# A nanobody against a putative quinol monooxygenase

The starting design is a 121-residue nanobody modelled against a putative quinol monooxygenase from Stackebrandtia.

Target: MVHVTVRARRDRRDEAIAALRRMQESTRRFDAGCLGYAFSVDLDDDCVFRCVETWRDIAALRAHLHADHMREPDAVLEETTTGPAAITVFDATAIDDWRAAVAADLSPIGRAPIPGTVWCRP

Starting nanobody: QVQLQESGGGLVQAGGSLRLSCAASGRTDSIYILGWFRQAPGTEREFVAAILTLLLDTYYADSVKGRFTISIDKAKNTVYLQMNSLKPEDTAVYYCAASQNPRDLGKYNYWGQGTQVTVSS

Numbering is sequential along each chain, following no antibody scheme. Every structure and binding effect here is computed, not measured.

The binder's CDR1 lies against the target's Pro84, Ala85 and Ile87. CDR2 covers the helical stretch from target Ile58 to His66 and reaches a neighbouring strand, while CDR3 forms salt bridges with target Asp74 and Glu78. Each variant carries two binder substitutions and is compared with the incumbent, the best design so far.

## CDR3 and the acidic helix

Would Arg103 to Tyr with Lys107 to Arg change predicted binding relative to the starting design?

Result: Yes, it strengthens, and this variant becomes the incumbent. Tyr103 gives up a salt bridge to target Asp74 and a backbone hydrogen bond, but packs against target Leu65, Met70 and Asp74. Arg107 bridges both target Asp74 and Glu78, where lysine reached only Glu78. Binder Asn101 and Asn109 gain hydrogen bonds to these acids, although CDR2 loses some contact. Aromatic packing and broader charge pairing may both contribute.

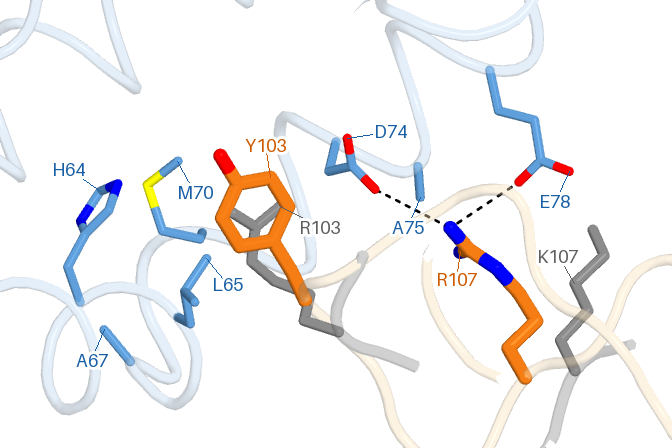
Arg103 to Tyr and Lys107 to Arg near target Leu65, Met70, Asp74 and Glu78, with old side chains gray, new ones orange and target residues blue. Each close-up shows one of several predicted models, with close polar atoms joined by dashes; the text follows the consensus of the predictions, so the two can differ.

How do Tyr103 to Leu and Leu105 to Ile affect predicted binding?

Result: Negatively, most likely. Leu103 keeps tyrosine's partners, while Ile105 loses a faint touch on target His66. Binder Leu55, Tyr59 and Asn109 also shed contacts, suggesting a less snug fit overall.

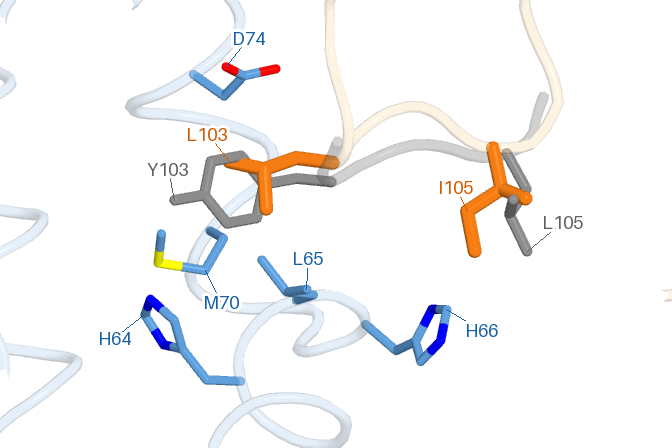
Tyr103 to Leu and Leu105 to Ile near target Leu65, His66, Met70 and Asp74.

Does the variant with Gln100 to Trp and Asn101 to Ser gain or lose affinity?

Result: It gains predicted affinity and becomes the incumbent. Gln100 packed only against target Pro84, whereas the broad tryptophan ring also covers target Gly83 and Glu78. Ser101 preserves the hydrogen bond to target Asp74. The added packing is a plausible cause, though neither substitution is tested alone.

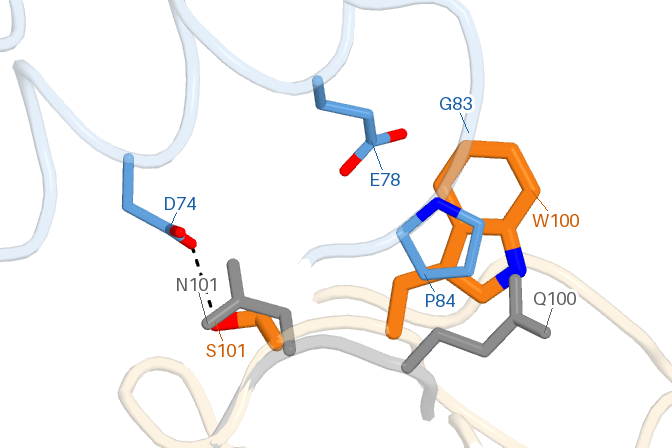
Gln100 to Trp and Asn101 to Ser near target Asp74, Glu78, Gly83 and Pro84.

## The hydrophobic surface and its charged borders

Is Leu52 to Gln with Pro102 to Phe favourable or unfavourable for binding?

Result: Strongly unfavourable in the prediction, which cannot place the binder reliably. In the incumbent, both residues rest on target Leu65, and Pro102 also on target Ile87. Phenylalanine may crowd this surface or remove proline's restraint on CDR3.

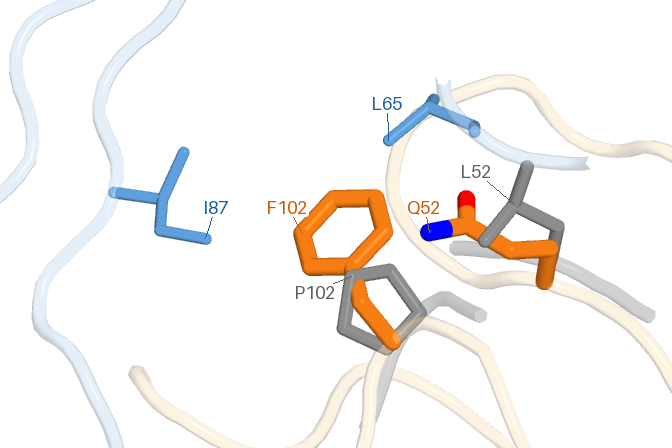
Leu52 to Gln and Pro102 to Phe near target Leu65 and Ile87.

Would Leu54 to Arg with Arg107 to Thr bind any differently from the incumbent?

Result: Yes, far more weakly by prediction, with no dependable binding position. A charge replaces the leucine lying on target Ile87, and threonine cannot reproduce the salt bridges to target Asp74 and Glu78. Either change could be costly.

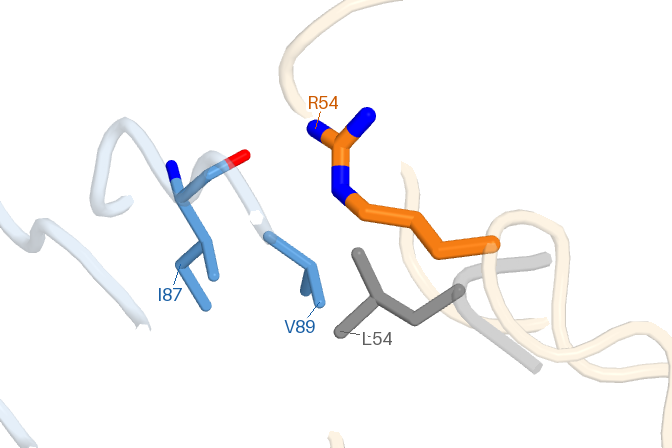
Leu54 to Arg, overlaid on the incumbent's pose, near target Ile87 and Val89.

What impact do Asp57 to Trp and Arg107 to Asn have?

Result: Most likely a very negative one on modelled binding, and the pose becomes uncertain. Asp57 paired with target Arg62, and Arg107 with the target's two acids. Neutral replacements remove all these salt bridges, which probably helped orient the binder.

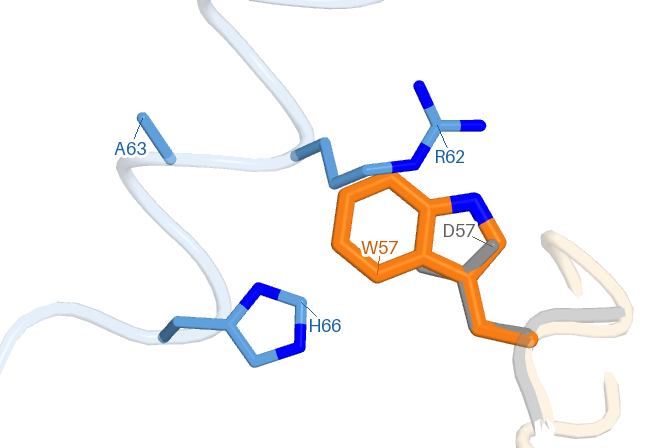
Asp57 to Trp, overlaid on the incumbent's pose, near target Arg62, Ala63 and His66.

Is affinity gained or lost with Ser30 to Gly and Leu52 to Gln?

Result: It is predicted to be gained, making this the incumbent. Ser30 packed on target Pro84, but glycine only grazes Pro84 and Ala85. Gln52 likewise just brushes target Leu65. Binder Leu54, however, regains contact with target Val89, so the binder may settle better, although the contacts offer no clear explanation. Since Gln52 is tolerated here, Phe102 is the likelier cause of the earlier loss.

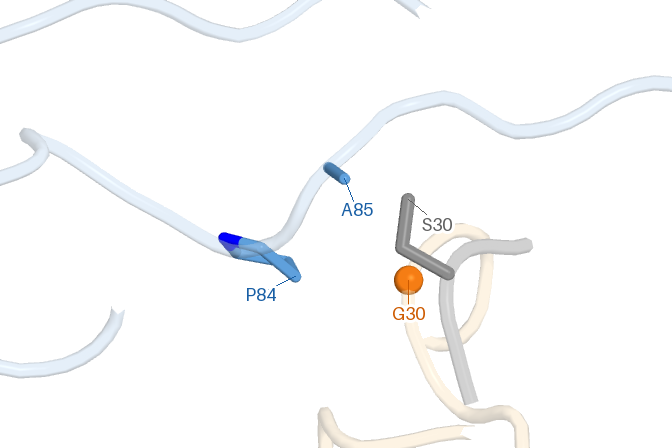
Ser30 to Gly near target Pro84 and Ala85.

Do Leu54 to Val and Leu55 to Phe favour binding?

Result: No, they are predicted to be highly unfavourable. The shorter Val54 leaves target Ile87 and Val89 and meets Leu65 instead. Phe55 keeps leucine's partners, target Ile58, Leu61, Arg62 and Leu65. Binder Tyr32 and Asp57 lose some packing, though Asp57 gains a hydrogen bond to target His66. Shape seems to matter here as well as hydrophobicity.

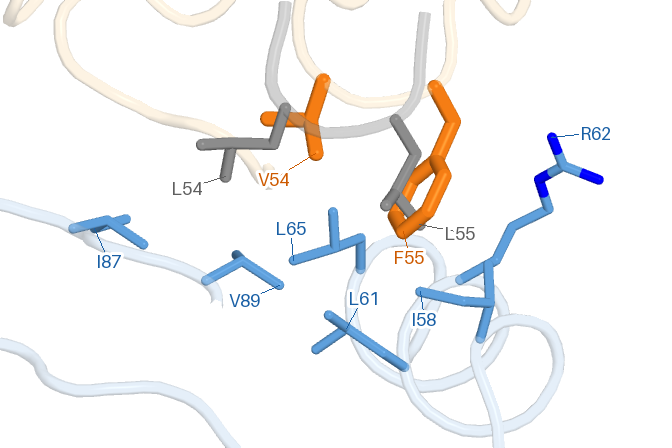
Leu54 to Val and Leu55 to Phe near target Ile58, Leu61, Arg62, Leu65, Ile87 and Val89.

## Aromatic contacts across the three loops

Would Trp100 to Lys with Tyr103 to Lys alter binding?

Result: Yes, predicted binding is far weaker, and no convincing pose emerges. Lysines might seem to suit the target's nearby acids, but the rings they replace covered target Gly83, Pro84, Leu65 and Met70. Flexible charged chains probably cannot supply that packing.

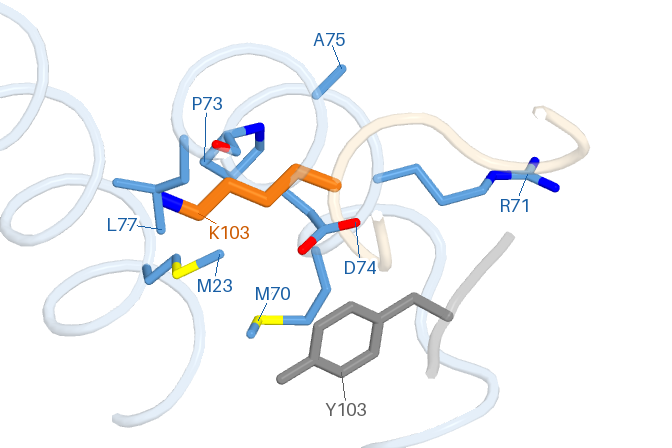
Tyr103 to Lys, overlaid on the incumbent's pose, near target Met70, Arg71, Asp74 and Leu77.

How does binding respond to Tyr32 to Trp and Asp57 to Gly?

Result: Very negatively, the prediction suggests, with the binder's placement in doubt. Tyr32 packed on target Ala85 and Ile87 and hydrogen-bonded to their backbone. Tryptophan is bulkier and lacks the hydroxyl, while glycine removes the salt bridge to target Arg62. Both may weaken anchoring.

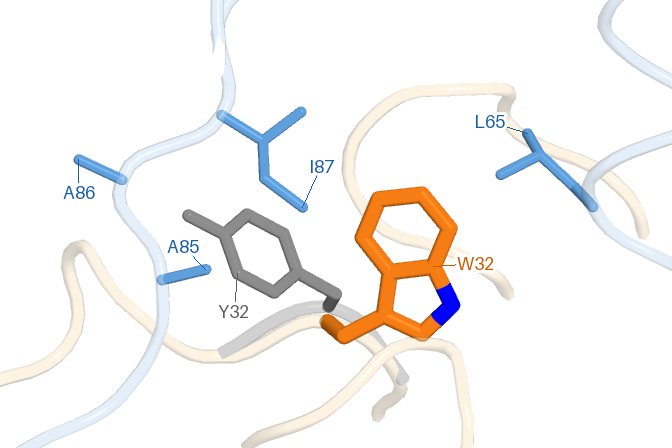
Tyr32 to Trp, overlaid on the incumbent's pose, near target Leu65, Ala85, Ala86 and Ile87.

Does the variant with Tyr59 to Leu and Asn109 to Gly gain or lose affinity?

Result: It loses a great deal of predicted affinity and has no trustworthy pose. Tyr59 packed against and hydrogen-bonded to target His66, and Asn109 hydrogen-bonded to target Glu78. Neither replacement offers a polar side chain, which may explain the drop.

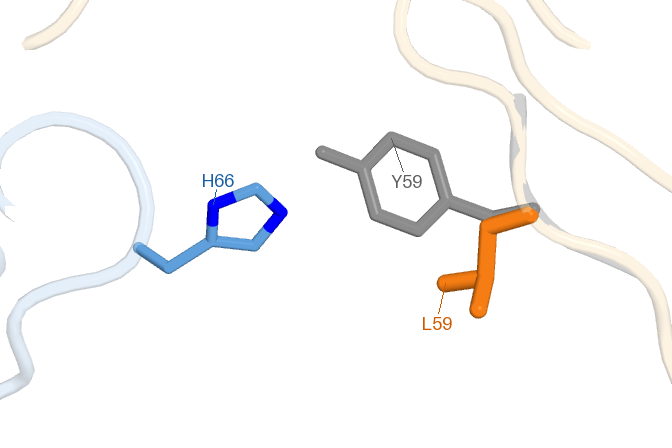
Tyr59 to Leu, overlaid on the incumbent's pose, near target His66.

## The target's loop, strand and acidic helix

Is Gly30 to Ala with Ser101 to Tyr favourable or unfavourable?

Result: Markedly unfavourable for computed binding. Ala30 packs on target Pro84, which glycine only skimmed. Tyr101 trades serine's hydrogen bond to target Asp74 for bonding and packing with Glu78, and binder Trp100 and Asn109 both lose that glutamate. The large ring may displace useful neighbours.

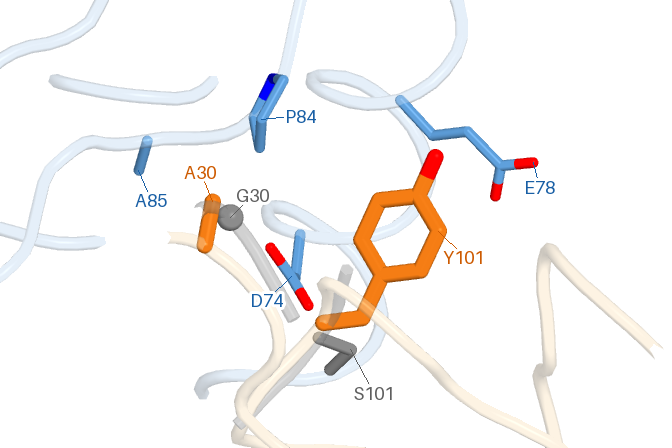
Gly30 to Ala and Ser101 to Tyr near target Asp74, Glu78, Pro84 and Ala85.

Would Tyr32 to Asp with Tyr103 to Trp bind differently from the incumbent?

Result: Yes, it is expected to bind much more weakly, and its position is unresolved. Aspartate probably cannot match Tyr32's reach to the backbone of target Ala85 and Ile87. Tryptophan may be too large for the space by target Leu65 and Met70.

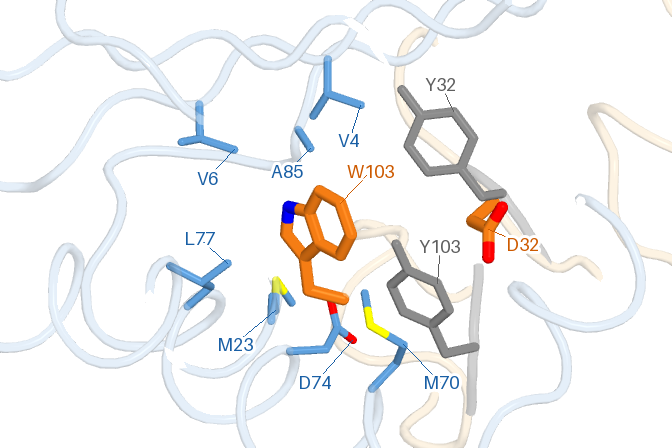
Tyr32 to Asp and Tyr103 to Trp, overlaid on the incumbent's pose, near target Met70, Asp74, Leu77 and Ala85.

What is the effect of Gly30 to Asp and Arg107 to Leu?

Result: Most likely sharply negative, with no reliable modelled pose. Aspartate brings charge beside the target's nonpolar Pro84 and Ala85, and leucine cannot pair with target Asp74 or Glu78. Every variant lacking a positive charge at 107 fares badly, though each carries another substitution.

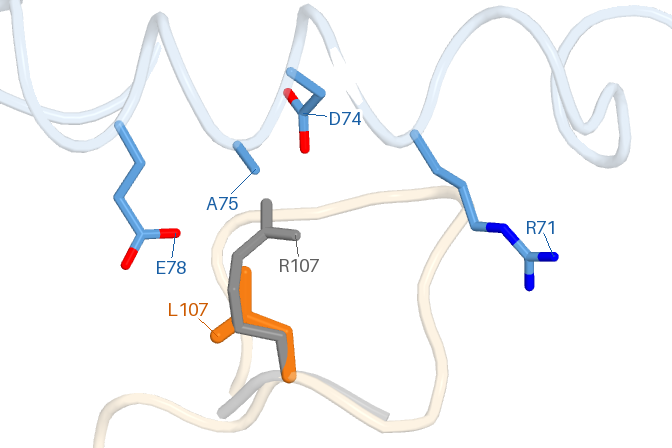
Arg107 to Leu, overlaid on the incumbent's pose, near target Arg71, Asp74, Ala75 and Glu78.

Does affinity rise or fall with Leu54 to Arg and Asp104 to Gln?

Result: Predicted affinity falls steeply, and the binder finds no settled placement. Asp104 had only marginal contact with target Arg71, whereas Leu54 packed on target Ile87 and Val89. Arginine on this hydrophobic strand is the likelier problem, consistent with the other Arg54 variant.

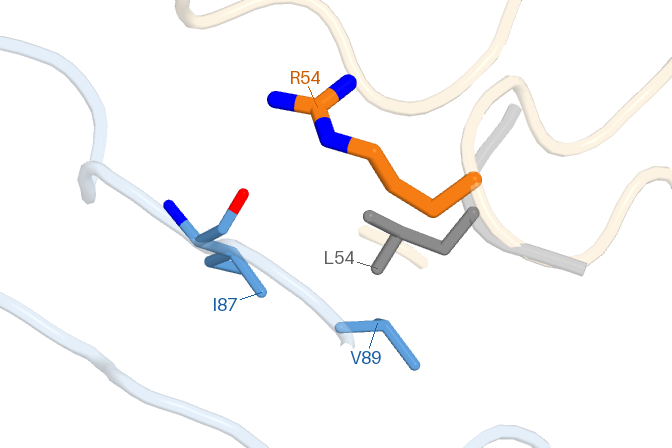
Leu54 to Arg, overlaid on the incumbent's pose, near target Ile87 and Val89.

## What the target wants from a binder

The best design carries Gly30, Gln52, Trp100, Ser101, Tyr103 and Arg107. It is predicted to bind far better than the start, with a confidently modelled interface.

Final nanobody: QVQLQESGGGLVQAGGSLRLSCAASGRTDGIYILGWFRQAPGTEREFVAAIQTLLLDTYYADSVKGRFTISIDKAKNTVYLQMNSLKPEDTAVYYCAASWSPYDLGRYNYWGQGTQVTVSS

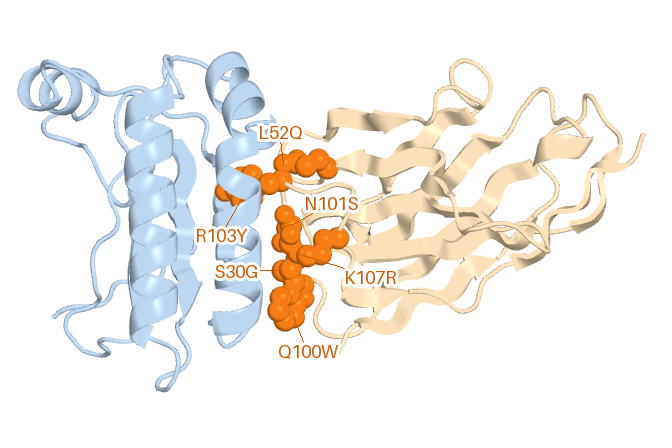
The final complex, with the target pale blue, the binder pale orange and side chains that differ from the start as orange spheres.

Because substitutions come in pairs, individual preferences remain inferences. The predictions favor a closely fitted hydrophobic core: binder Leu54 and Pro102 on the target's strand at Ile87, Leu55 against the helix around target Leu61, Tyr103 over target Leu65 and Met70, and Trp100 over target Gly83 and Pro84.

Around that core they favor matched polar groups. Binder Tyr32 bonds to the backbone of target Ala85 and Ile87, Asp57 pairs with target Arg62, and Tyr59 meets target His66. The target's Asp74 and Glu78 suit a long positive side chain at binder position 107, supported by small hydrogen-bonding residues at 101 and 109.

The predictions disfavor charge on the hydrophobic strand, extra bulk at binder positions 101 and 102, exchanging the fitted leucines and tyrosines for other shapes, and removing the salt bridges at 57 and 107.